A nanobody against ribosome-binding factor A

The starting design is a 113-residue nanobody (VHH), modelled against the strands of ribosome-binding factor A from Schleiferiaceae.

Target sequence: MKANRVARVESFLQEEFGSLFQKIGKNTFPGVLISVTAVKITPDLSIARIYLSVFPYEKHKDVKLYLDENYVAIKQEAAKLVGKHLRIMPDLHFLIDEAFEKEAEIDKLLKEGGENPIK

Starting nanobody: DVQLVESGGGLVQPGGSLRLSCAASESIYKIPFIAWYRQGPGEQRELVAVIDSQGNTNYADSVKGRFTISRDNAKNMVYLLMSNLRPEDTAVYYCNRGGRPPWGQGTQVTVSS

In silico complex, binder last:
């Protein structure tokens, strides 16, 4: 699989899932914003990892639990959005993007001479 | 790291309007959330408004209908337009990435006749 095709699929999915999660935030989590920060798909297009940022951050566990408990319904809605653009709907893995939190922690450790704690 | 610098504060009469600016040192289009907070005398810092990278917004109940947050990715700016200001809006206003340190110096807004 060419890297350009994977990147195009990732960009397309990021846009479509952005719309989906805007609706989920509005309808299920009033006062919470859910942003899709990255999509990583396997070269055979069988697995898509959807990275999410949640504001306020302390709501991220509630969001993750909702996504896990409602996976089938969410995958069905996603399939409506991507229908003609993917031959097979990938398996979806929703992950909370903690890059900003880890980045700040690393900066603090570097100023104190500590290790680089990459999780 | 991106730095966010607040400006545009000042003294304004009740009922007046003011636009705060948040200038970023780097491109903001990849930053998932940028928010305005405020801290009045003797009070804890509280969320005023938040905007995500797609332009979706949320507001504190105390400012709904009076304040508008917006972003201009081309200029690396986030704005807070404050209308119908009241004395209780007096505070230092901060622009921040998701409510986490470091905080900027803030910009003072004083609403007084």
């Amino acid at each position: 699989m060419k890297a350009n095709r994977v990147a195009r699929v990732e960009s397309f999915l990021q846009e479509e899932f952005g719309s989906l999660f805007q609706k989920i935030g509005k309808n299920t989590f009033p006062g919470v914003l859910i942003s899709v920060t990255a999509v990583k798909i396997t070269p055979d297009l069988s697995i898509a990892r959807i990275y999410l940022s949640v504001f306020p951050y302390e709501k991220h566990k509630d969001v993750k639990l909702y996504l896990d408990e409602n996976y089938v319904a969410i995958k069905q809605e996603a399939a409506k959005l991507v229908g003609k653009h993917l031959r097979i709907m990938p398996d979806l893995h929703f992950l909370i993007d903690e890059a900003f939190e880890k980045e700040a922690e690393i900066d603090k450790l570097l100023k104190e001479g500590g290790e680089n704690p990459i999780k | 790291d991106v730095q966010l610098v607040e400006s545009g504060g000042g003294l304004v009469q009740p009922g007046g309007s003011l636009r705060l600016s948040c200038a970023a040192s780097e491109s903001i289009y990849k930053i998932p959330f940028i928010a305005w907070y405020r801290q009045g005398p003797g009070e804890q810092r509280e969320l005023v408004a938040v905007i995500d990278s797609q332009g979706n917004t949320n507001y504190a109940d105390s400012v709904k209908g009076r304040f508008t947050i917006s972003r201009d990715n081309a200029k690396n700016m986030v704005y807070l337009l404050m209308s119908n200001l009241r004395p209780e809006d007096t505070a230092v206003y901060y622009c921040n990435r998701g409510g986490r340190p470091p905080w900027g110096q803030g910009t003072q807004v004083t609403v007084s006749s």

Numbering runs sequentially along each chain rather than by an antibody scheme, and residues are the binder's unless marked as the target's. Every structure, gain, loss and tie described here is a computational estimate, not a measurement.

In CDR1, P32 rests against target T37 and S53, while F33 lies across target L33, S35, S53, V54 and F55. Framework L47 also meets target F55. CDR2 makes contact through V50, N56 and N58, and in CDR3, R97 and R100 reach target F100, with R100 forming a salt bridge to target E101. Each variant is built on the best design so far, called the incumbent.

1. F33L shrinks the CDR1 side chain that spans target L33, S35, S53, V54 and F55. Does it improve predicted binding? No, it makes it far worse. The variant cannot be placed reliably on the target, which suggests that leucine is no substitute for the broad, flat ring.

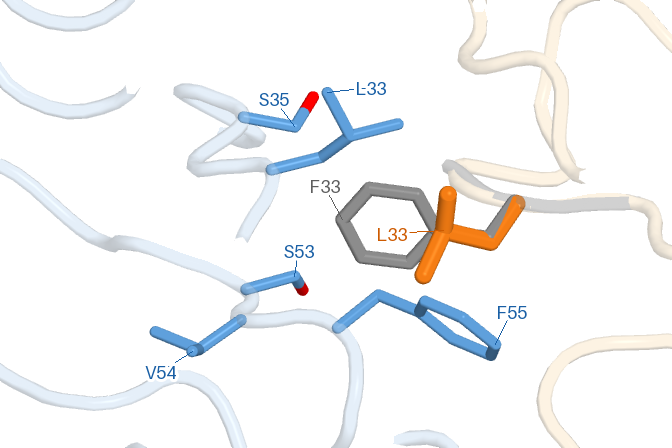
F33L laid onto the earlier pose near target L33, S35 and F55, with the old side chain gray, the new one orange and target residues blue. Dashes in these pictures mark polar contacts in a single prediction; only those that persist from model to model count as bonds in the text.

2. G98A adds a methyl group to a CDR3 glycine that grazes target F55. Is this favourable or unfavourable for modelled binding? Neither; it looks neutral and is not kept. Alanine does settle against target F55, but the added contact seems too small to matter.

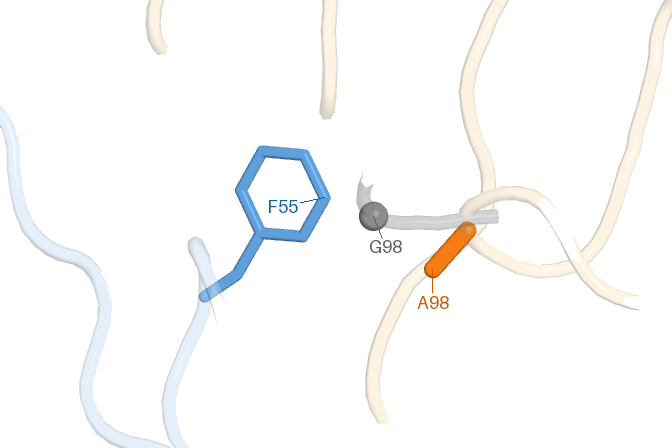
G98A beside target F55.

3. Q54T+N58S alters CDR2, where Q54 brushes target G18, and N58 touches target G31 and L33 and hydrogen-bonds to that glycine's backbone. Is this version expected to be a better binder than the incumbent? No, a far poorer one. No dependable pose emerges. Serine may be too short to keep the backbone bond, but either change could be responsible.

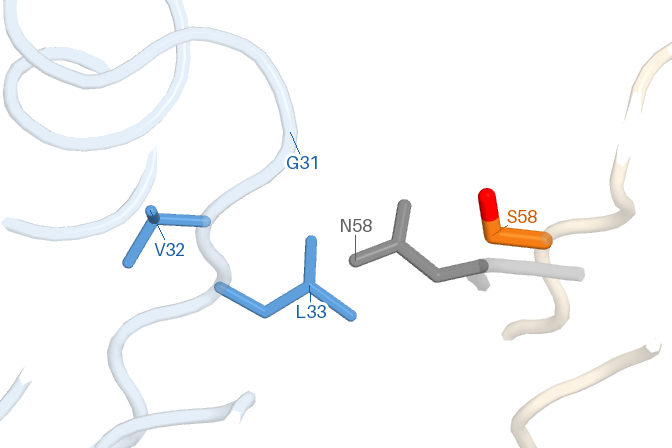
N58S beside target G31, V32 and L33.

4. S53L+G99D replaces a CDR2 serine that skims target S35 and a CDR3 glycine with no stable contact. True or false: is this variant predicted to bind less tightly than the incumbent? False; it is predicted to bind more tightly, and both changes carry forward. L53 lies against target T37, D52 meets target S35, and Q54 gains hydrogen bonds to target S35 and the backbone of target V36. D99 finds no lasting partner, so leucine seating CDR2 on the strand is the likelier cause, though neither change is tested alone.

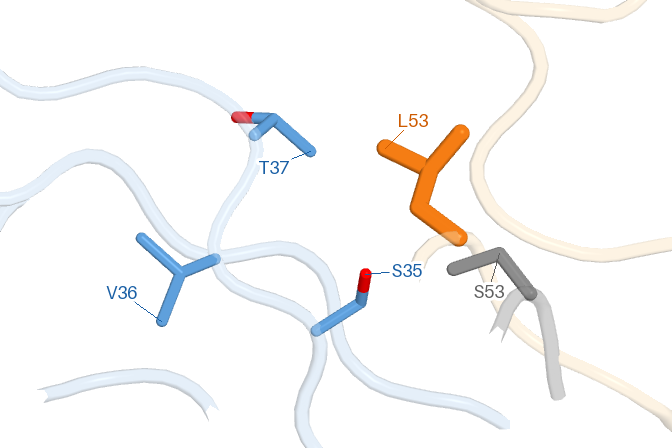
S53L beside target S35, V36 and T37.

5. V50A+T57K trims a valine nestled against target L33 and F55 and replaces a threonine at the fringe of target L33. Would this help or hurt the modelled interaction? Hurt, so the incumbent stays. A50 keeps target F55 but loses target L33, K57 remains peripheral, and N56 gains a hydrogen bond to target Q22. Lost hydrophobic packing is a plausible cause, although the lysine may contribute.

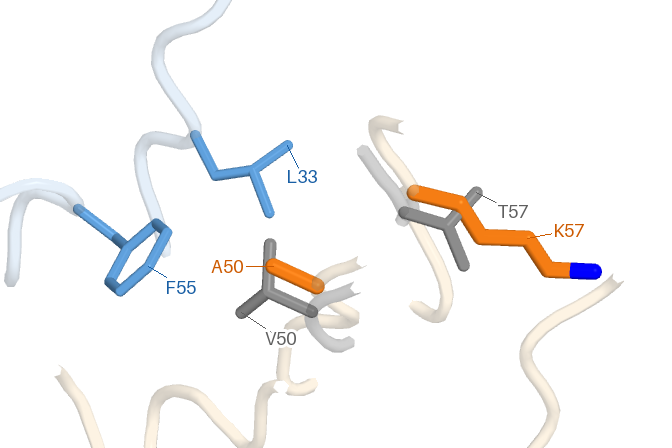
V50A+T57K beside target L33 and F55.

6. R100G removes a CDR3 side chain that leans on target F100. Does it give better predicted affinity than the incumbent has? No, about equal affinity, and arginine stays. Glycine makes no persistent contact, so the arginine's packing appears dispensable.

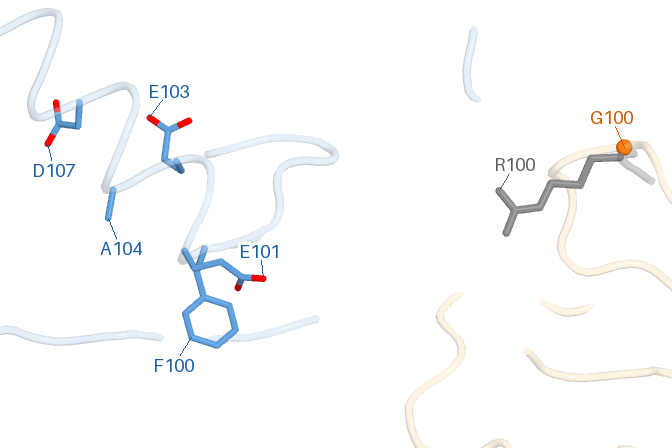
R100G near target F100, E101 and A104.

7. D52N turns a CDR2 carboxylate lying against target S35 into a neutral amide. Does it improve predicted binding? Yes, and this variant becomes the incumbent. N52 contacts target L33 and hydrogen-bonds to the backbone of target I34. The backbones of P32 and L53 now bond to target S35, which Q54 releases, and F33 reaches target I34. Unlike aspartate, asparagine has a side chain that donates hydrogen bonds, which probably suits the strand's exposed backbone.

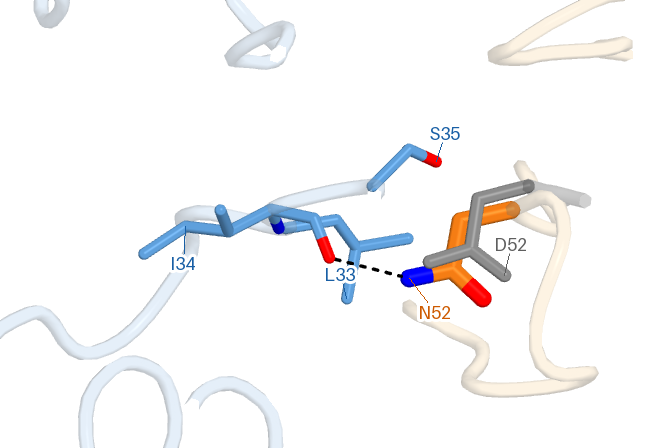
D52N beside target L33, I34 and S35.

8. Q54I replaces a glutamine that touches target G18 and hydrogen-bonds to the backbone of target V36. Is it favourable or unfavourable for computed binding? Strongly unfavourable. Isoleucine still touches target G18, but its hydrocarbon side chain cannot make the hydrogen bond, which likely explains the loss.

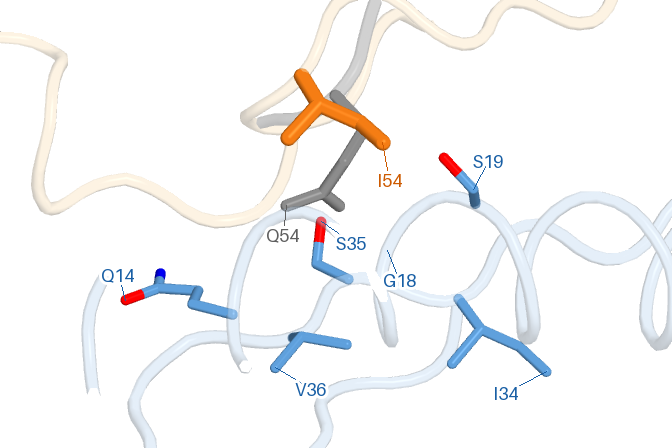
Q54I near target G18, S35 and V36.

9. Y29F+N52D changes a CDR1 tyrosine without stable contacts, along with the asparagine that meets target L33 and the backbone of target I34. Is this version predicted to be the better binder? No, it is poorer than the incumbent. F29 stays uninvolved, and D52 returns to target S35. The backbone bonds from P32 and L53 vanish, as does the contact of F33 with target I34. This undoes the gains of variant 7, pointing to N52D as the cause.

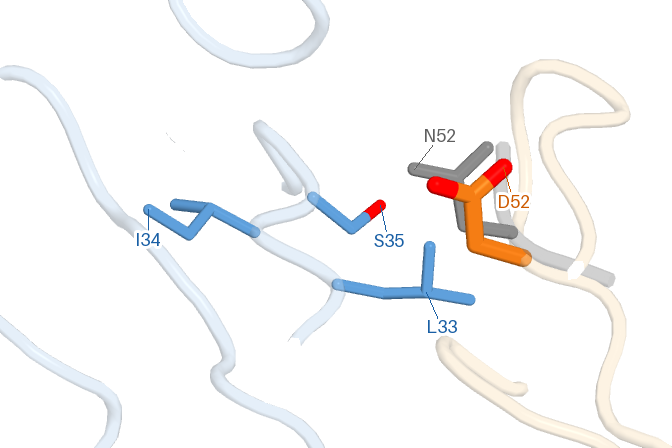
N52D beside target L33, I34 and S35.

10. L53E puts a charge in place of a leucine that rests on target S35 and T37 and bonds to that serine through its backbone. True or false: is the variant expected to bind less tightly? True, and by a wide margin. Glutamate only skims target S35, V36 and T37, and P32 also loses its bond to target S35. A carboxylate is costly to strip of water, so it probably cannot lie as close as leucine does.

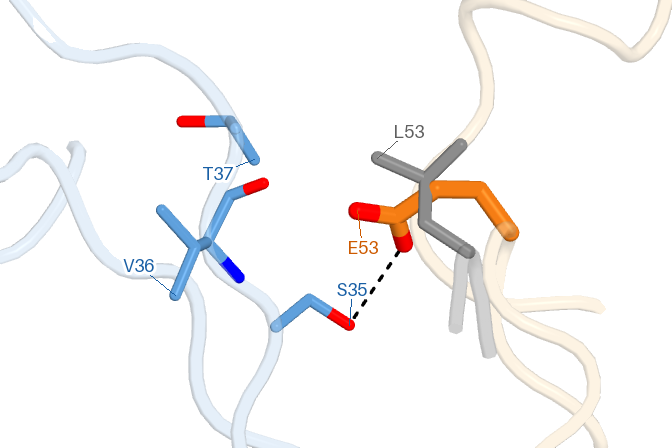
L53E beside target S35, V36 and T37.

11. V50H swaps the valine against target L33 and F55 for a larger, polar ring. Would it help or hurt the predicted interaction? Hurt, severely. The binder's placement becomes uncertain. Together with variant 5, this suggests a snug hydrophobic site that alanine underfills and histidine crowds or makes too polar.

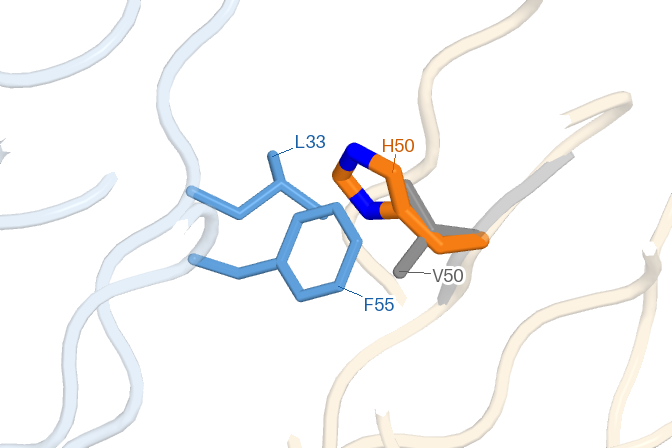
V50H laid onto the earlier pose beside target L33 and F55.

12. F33N puts a small amide where the ring covers target L33, I34, S35, S53, V54 and F55. Does it give better computed affinity? No, far poorer. N33 hydrogen-bonds to target S53 but packs only against target F55. N52 shifts its bond from target I34 to target S35, and the backbone bonds of P32 and L53 disappear. The ring seems both to cover the surface and to hold its neighbours in register.

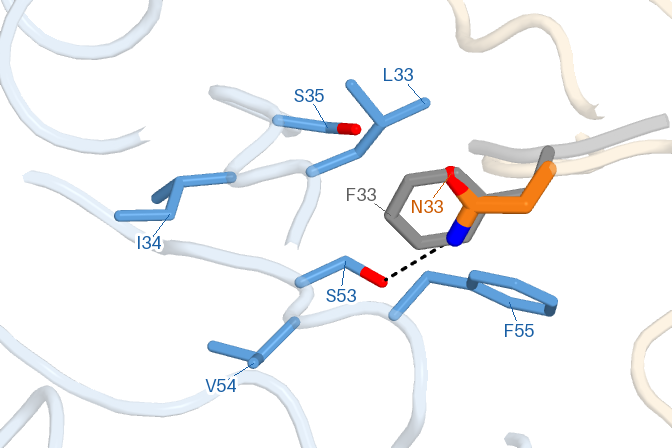
F33N among target L33, I34, S35, S53, V54 and F55.

13. P101S replaces a CDR3 proline that has no regular partner on the target. Does it improve predicted binding? No, it is roughly neutral and is not adopted. Serine is equally detached, which probably explains the tie. Elsewhere, Q54 gains packing against target V36, while D1 comes near the like charge of target D107.

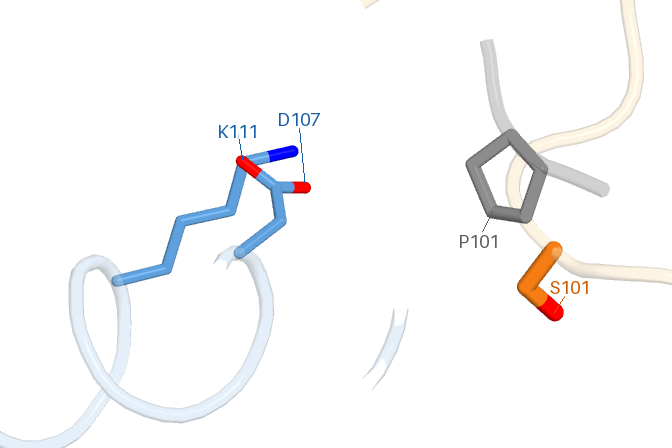
P101S with target D107 and K111.

14. F33I offers a branched hydrophobic side chain in place of the ring spanning target L33 to S35 and target S53 to F55. Is that favourable or unfavourable for modelled binding? Unfavourable. I33 retains only target F55. Although N52 gains a bond to target S35 and Q54 meets target V36, P32 and L53 lose their backbone bonds. As with leucine, hydrophobicity without the ring's shape appears insufficient.

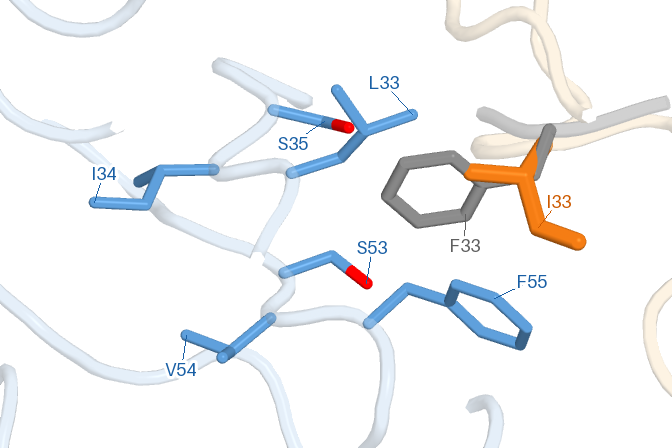
F33I among target L33, I34, S35, S53, V54 and F55.

15. N56F puts an aromatic ring where a CDR2 asparagine touches target Q22, on a helix. Is this version expected to outdo the incumbent? Yes, it is the better predicted binder and takes over. F56 lies against target S19 as well as Q22, and Q54 adds packing on target V36. The larger, flatter side chain probably covers more of the helix, since even polar residues offer carbon atoms to rest on.

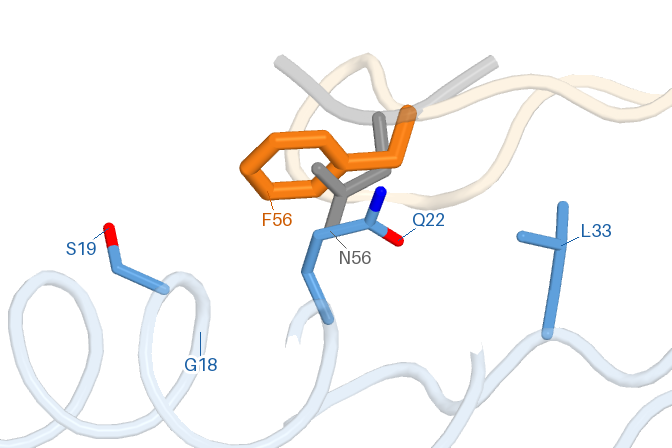
N56F near target G18, S19, Q22 and L33.

16. L53E+F56G replaces the leucine that engages target S35 and T37 and the ring on target S19 and Q22. True or false: is the variant predicted to bind less tightly? True, much less, so it is dropped. E53 hydrogen-bonds to target S35 but gives up packing on target T37, and G56 scarcely reaches target Q22 and L33. Q54 loses its packing on target V36, while P32 and R97 pick up target F100. Variants 10 and 15 suggest that both changes cost something, though their shares are unknown.

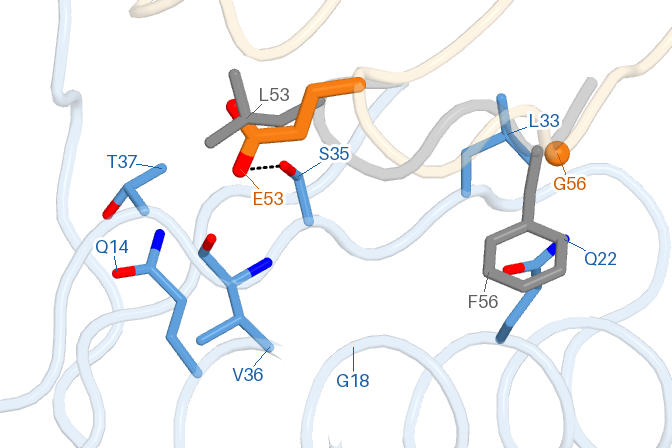
L53E+F56G near target Q22, L33, S35, V36 and T37.

The best design overall is D52N+S53L+N56F+G99D. It has a confidently modelled interface and is predicted to bind far better than the start.

Final nanobody: DVQLVESGGGLVQPGGSLRLSCAASESIYKIPFIAWYRQGPGEQRELVAVINLQGFTNYADSVKGRFTISRDNAKNMVYLLMSNLRPEDTAVYYCNRGDRPPWGQGTQVTVSS

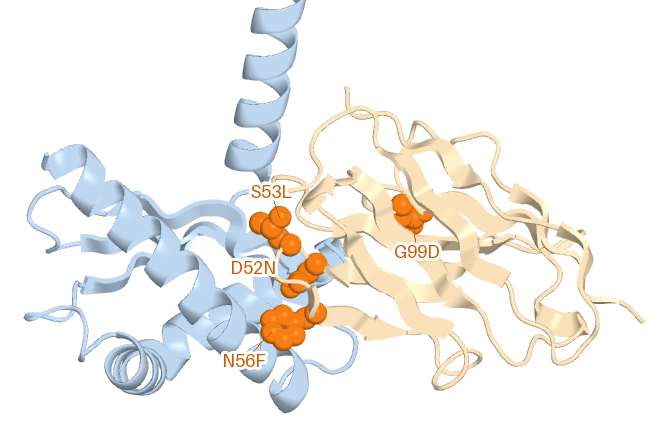
The final complex, with the target pale blue, the binder pale orange and the side chains that differ from the start as orange spheres.

The predictions favour a binder that covers target L33 and F55 with well-fitted hydrophobic groups: phenylalanine at 33 and valine at 50, flanked by P32 and L47. Along the target backbone they favour amides that can hydrogen-bond, with N52 reaching target I34, Q54 reaching target V36 and, less certainly, N58 reaching target G31. Leucine at 53 suits target T37, and an aromatic ring at 56 suits the target helix at S19 and Q22.

They disfavour negative charge at 52 or 53, smaller non-aromatic residues at 33, loss of the amide at 54, and histidine or probably alanine at 50. The CDR3 changes tested alone make little difference, so the predicted grip rests mainly on CDR1 and CDR2.